Fitting a nanobody to an N-acetyltransferase domain

The target, an N-acetyltransferase domain-containing protein, offers a site where aromatic and aliphatic side chains lie among amides and charged groups, spread over strands and loops. The chemical problem is to cover the greasy parts while giving partners to the polar groups that lose their water. All structures and binding changes here are computed, and none is measured.

Target sequence: MIKFISADDVLPLRNTILREGRLTLDECRFKGDDGESAFHLGYYAGDELVCVASFHLQQHPEFEGAGYQLRGMATAATYQGKGIGNQLVNFAIVYMRGQKVNYVWCNARKVAAKFYASLGFEIISEEFDIPGIGPHYVMYLKIQ

Starting nanobody: EVQLVESGGGLVQAGGSLRLSCVASGITISGHLLAWYRQPPGNERDWVATIKGRSTKYADSVKGRFTVSRDNAKNTLYLQMNSLEPEDTATYYCWDVYIDIWGQGTLVTVSS

Residues are numbered sequentially along each chain, without an antibody scheme. Each mutant is compared with the parent sequence, meaning the best design so far.

At the start, the binder's A35, W47, T50, W95 and V97 gather around target P61. Its CDR3 loop also reaches the target's strands, including W105, F128 and I130.

Mutant 1. For the D100Y variant, predicted affinity falls sharply relative to the parent. In CDR3, D100 hydrogen-bonds to target Q69 and forms a salt bridge with target R71. Tyrosine replaces that small anion with a bulky neutral ring, so either charge or size could be responsible. The model cannot place this mutant reliably, and D100 stays.

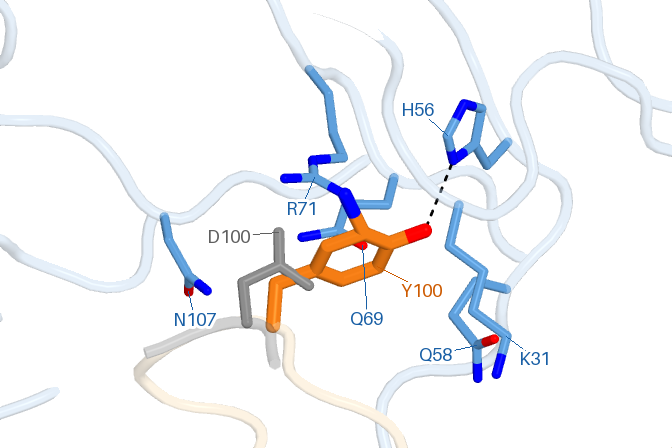
D100Y near target Q69, R71 and N107, with the old side chain gray, the new one orange and target residues blue. Throughout, dashed lines are the polar contacts of just the one model drawn; only those that persist from model to model count as bonds in the text.

Mutant 2. D100H on the binder sends predicted binding far below the parent's. Histidine is smaller than tyrosine and can hydrogen-bond, but it offers target R71 no negative charge. Again there is no trustworthy structure to inspect, and the swap is dropped.

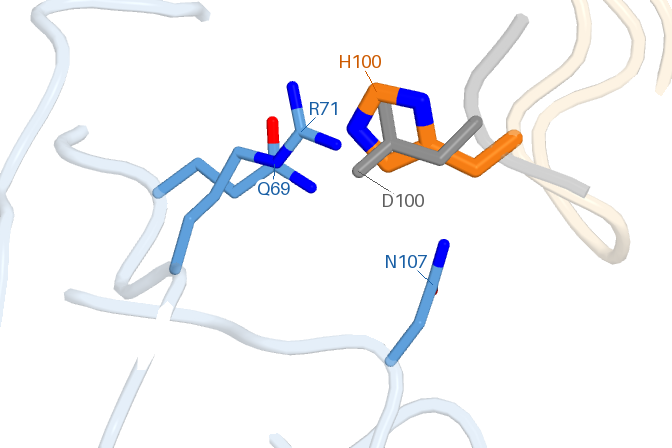
D100H beside target Q69, R71 and N107.

Mutant 3. In this model, D100Q appears to leave the binder much worse at binding the target. Its placement is also uncertain. Glutamine is flexible and polar, so its rejection suggests that hydrogen-bonding ability alone cannot replace aspartate's charge beside target R71.

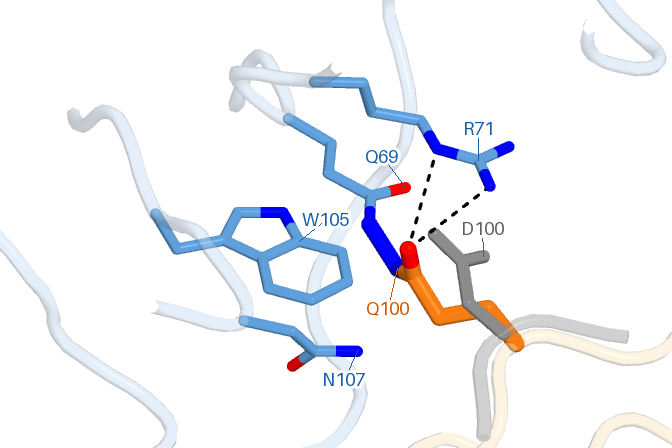
D100Q with target Q69, R71, W105 and N107.

Mutant 4. With T50M included, the binder is expected to outbind the parent. In CDR2, threonine touches target P61, whereas the longer methionine reaches both P61 and E62. The binder's framework Y37, already bonded to the backbone of target Q59, gains a hydrogen bond to its side chain. Fuller coverage of this loop plausibly explains the improvement, and M50 is carried forward.

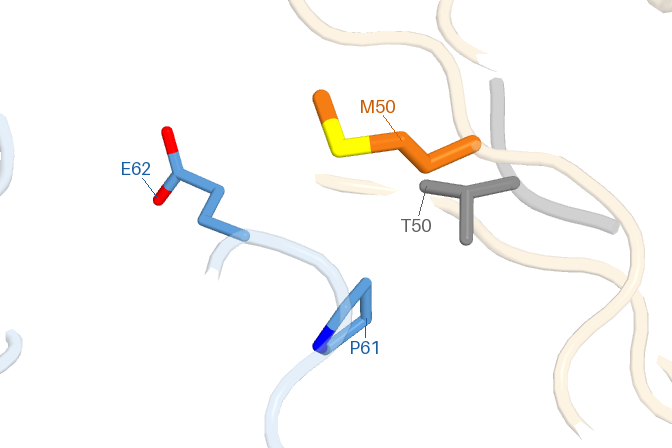
T50M next to target P61 and E62.

Mutant 5. For Y98L, the predicted binding verdict is strongly unfavorable. In the parent's CDR3, Y98 rests against target F128 and V138 and makes a backbone hydrogen bond to target N107. Leucine is hydrophobic too, but lacks the broad ring and the hydroxyl. No dependable complex emerges to show which loss matters, and Y98 remains.

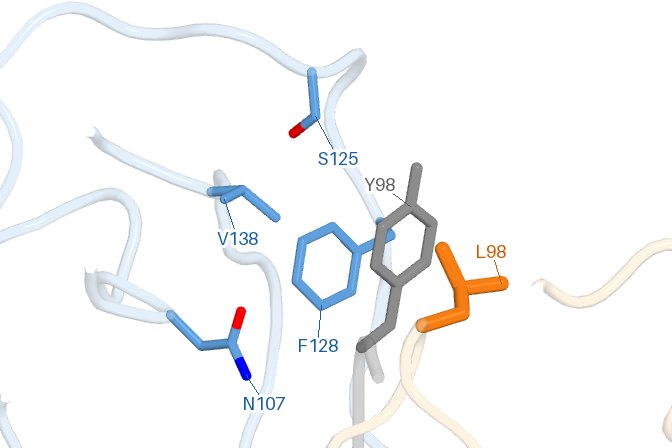
Y98L among target N107, S125, F128 and V138.

Mutant 6. The I27W variant rises above the parent in predicted affinity. In CDR1, isoleucine packs against target P131, while the larger tryptophan only grazes it. The contacts therefore do not explain the gain. W27 joins M50 in the parent sequence.

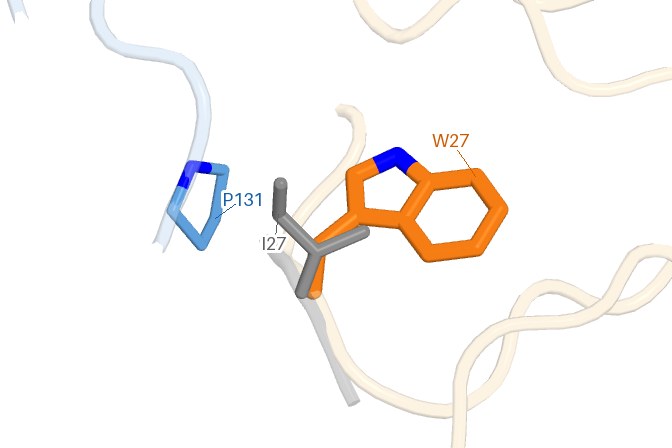
I27W near target P131.

Mutant 7. V97I on the binder takes computed binding down. Like valine, isoleucine at this CDR3 position contacts target P61 and W105 and bonds to N107 through its backbone. However, binder Y37 loses its hydrogen bond to the target's Q59 side chain. The extra carbon may shift the fit of an already filled space, so V97 stays.

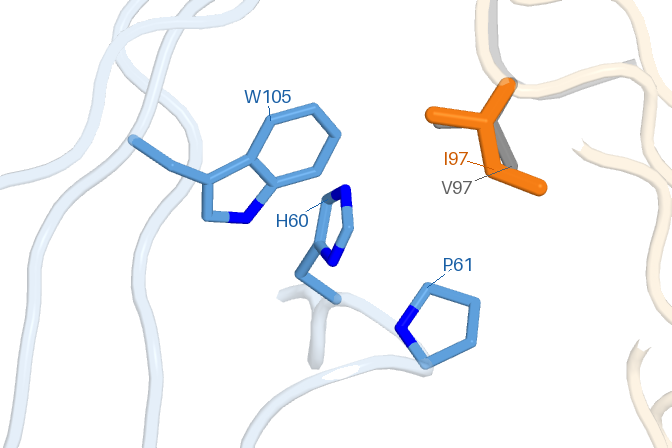
V97I with target H60, P61 and W105.

Mutant 8. In the model, I99M appears to make the binder better at binding the target. Isoleucine at this CDR3 position touches target I130, and methionine keeps that contact while extending to P131. An unbranched, flexible chain probably follows this nonpolar surface more closely. The parent now carries W27, M50 and M99.

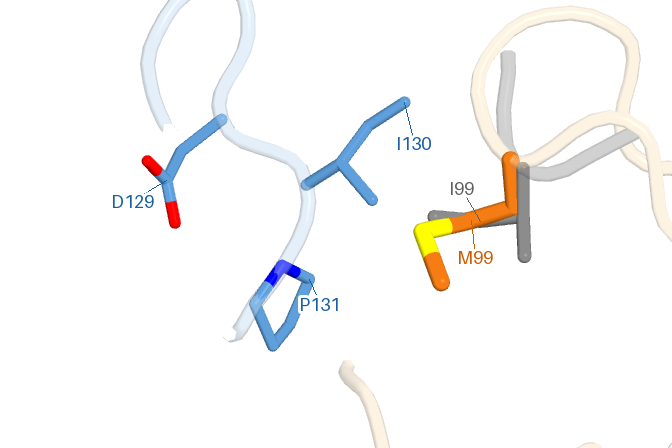
I99M alongside target D129, I130 and P131.

Mutant 9. As long as D100T is included, the binder is predicted to underperform the parent. Threonine hydrogen-bonds to target Q69 and N107, but merely rests against R71, where aspartate makes a salt bridge. Binder Y37 also loses its side-chain partner, target Q59, and a salt bridge the parent has acquired between binder K52 and target E126 disappears. The new hydrogen bond seems a poor trade for these losses, and D100 is retained.

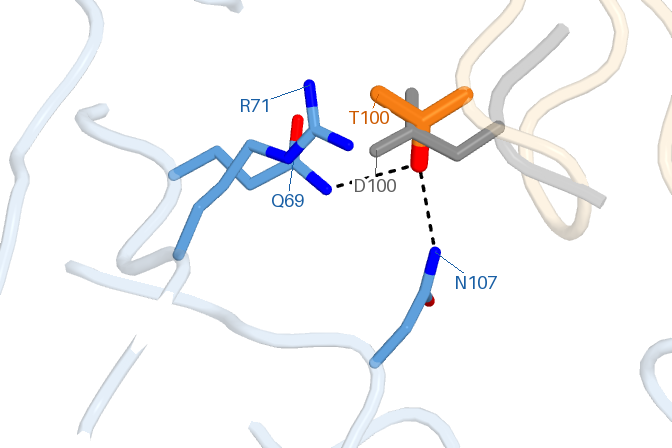
D100T facing target Q69, R71 and N107.

Mutant 10. Looking at G31W, the computed binding verdict is neutral. In CDR1, glycine scarcely meets target E126, whereas tryptophan packs against target F128. Meanwhile, binder K52 switches its salt bridge from target E126 to E62. The added aromatic contact may be offset by this rearrangement, and the parent keeps G31.

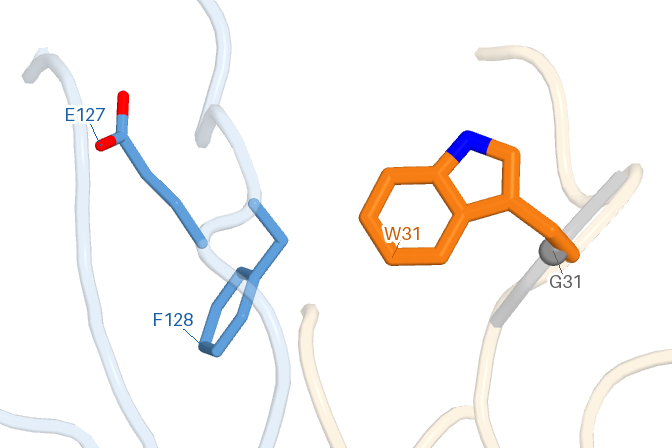
G31W near target E127 and F128.

Mutant 11. For D100H, now made in the parent carrying W27, M50 and M99, predicted affinity falls. The drop is milder than in mutant 2, and this time there is a structure to read. Histidine keeps the hydrogen bond to target Q69 and leans on R71 without a salt bridge. Binder K52 parts from target E126, and binder W102 from target Q58. D100 stays, and missing negative charge is the likely common fault of its replacements.

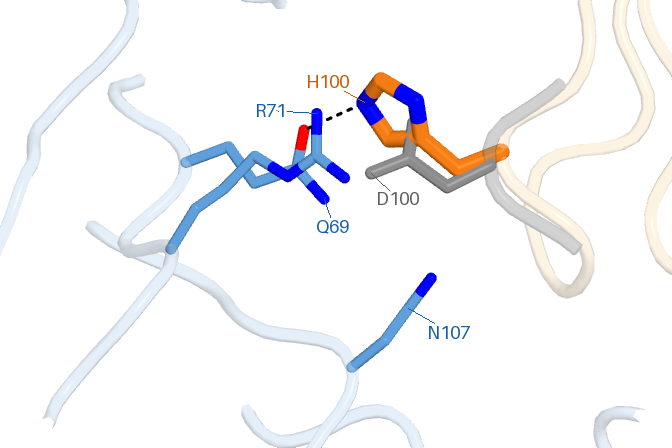
D100H in the updated parent, with target Q69, R71 and N107.

Mutant 12. V97N on the binder brings predicted binding far down. Asparagine preserves the backbone bond to target N107 but gives up valine's packing on P61 and W105. Binder L33 and Y37 pick up packing on target P61 and Q58, respectively, but the binder's Y37, M50 and K52 lose links to target Q59, E62 and E126. Binder E44 also approaches the like-charged target E36. A polar amide probably suits this nonpolar spot poorly, and V97 is kept.

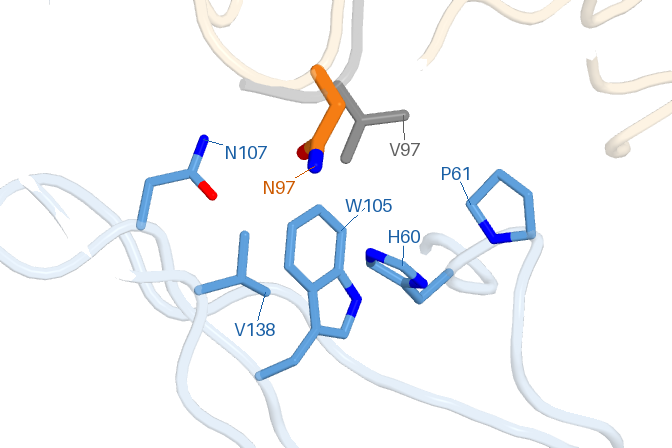
V97N amid target H60, P61, W105, N107 and V138.

Mutant 13. In this model, Y98D appears to leave the binder far weaker at binding. In the current parent, Y98 spans target S125, E126, F128 and V138, hydrogen-bonding to E126 as well as through its backbone to N107. Aspartate removes the ring and could put negative charge near E126. That reading is tentative, because the mutant's position on the target is unresolved. The swap is discarded.

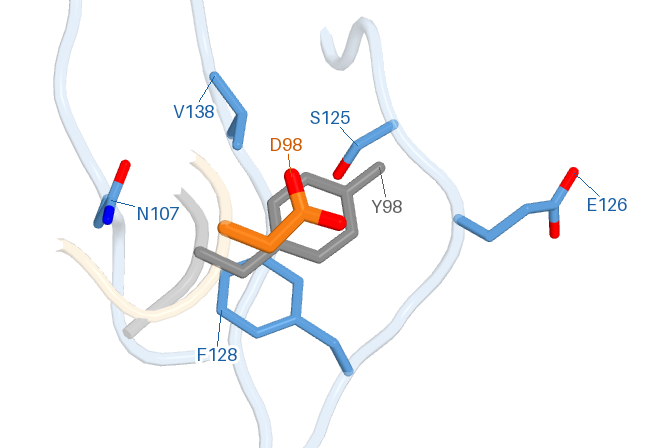
Y98D with target N107, S125, E126, F128 and V138.

Mutant 14. With Y98L in the current parent, the binder is expected to underperform it by a wide margin. Unlike mutant 5, this one gives an interpretable complex. Leucine retains the backbone bond to target N107 and the packing on F128, but loses S125, V138 and E126. Binder K52 moves from target E126 to E62, and binder E44 nears target E36. Hydrophobicity alone seems insufficient without tyrosine's reach and hydroxyl, so Y98 stays.

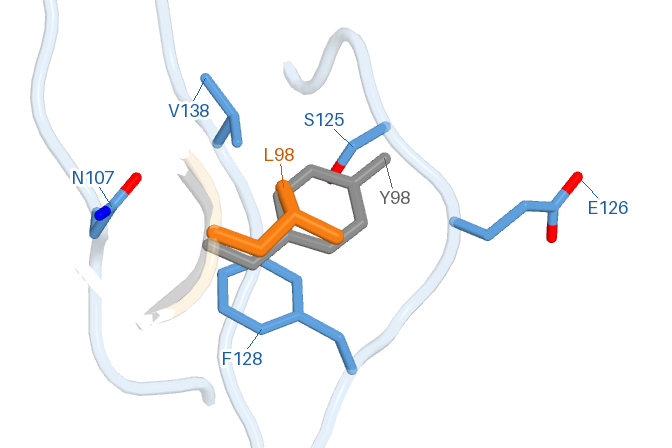
Y98L in the updated parent, with target N107, S125, E126, F128 and V138.

Mutant 15. For W95M, the modelled binding verdict is strongly unfavorable. In CDR3, tryptophan covers target Q58, P61 and W105, while methionine just brushes W105. The binder's Y37, M50 and M99 lose links to target Q59, E62 and I130, respectively. Binder E44 gains a hydrogen bond to target S37 but sits near the acidic E36. These scattered changes suggest that the broad indole braces the whole interface, and W95 remains.

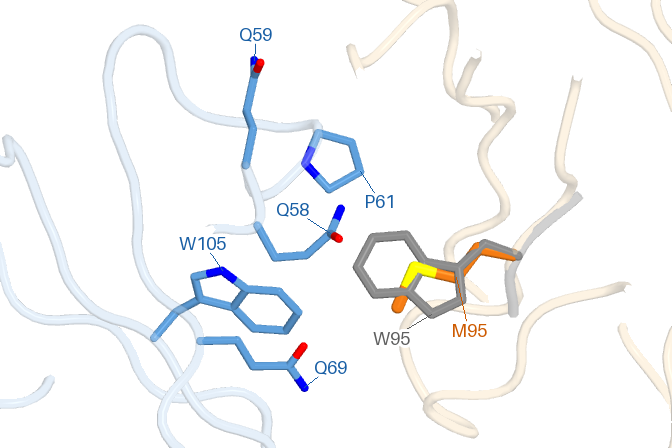
W95M with target Q58, Q59, P61, Q69 and W105.

The best design combines I27W, T50M and I99M. It is predicted to bind far better than the start, with a confidently modelled interface.

Final nanobody: EVQLVESGGGLVQAGGSLRLSCVASGWTISGHLLAWYRQPPGNERDWVAMIKGRSTKYADSVKGRFTVSRDNAKNTLYLQMNSLEPEDTATYYCWDVYMDIWGQGTLVTVSS

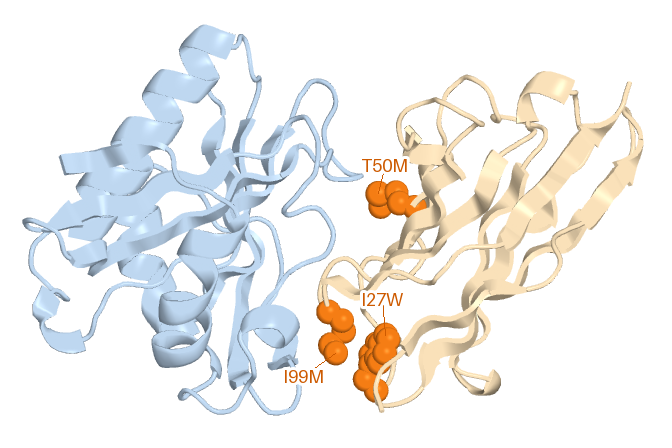
The whole final complex, with the target pale blue, the binder pale orange and side chains that differ from the start as orange spheres.

The predictions favor a binder whose CDR3 carries the interface through well-matched side chains. Position 95 wants a broad aromatic over target Q58, P61 and W105, and position 97 a small hydrophobe against P61 and W105. Position 98 wants tyrosine, which covers target F128 and V138 while bonding to E126. Position 100 wants aspartate's negative charge for target R71, together with a hydrogen bond to Q69.

Around these anchors, the predictions favor methionine at binder position 50, against target P61 and E62, and at 99, along I130 and P131. Tryptophan is preferred at 27 for reasons the contacts leave open, but brings no clear benefit at 31. They argue against neutralizing 100, removing the rings at 95 or 98, and making 97 larger or polar.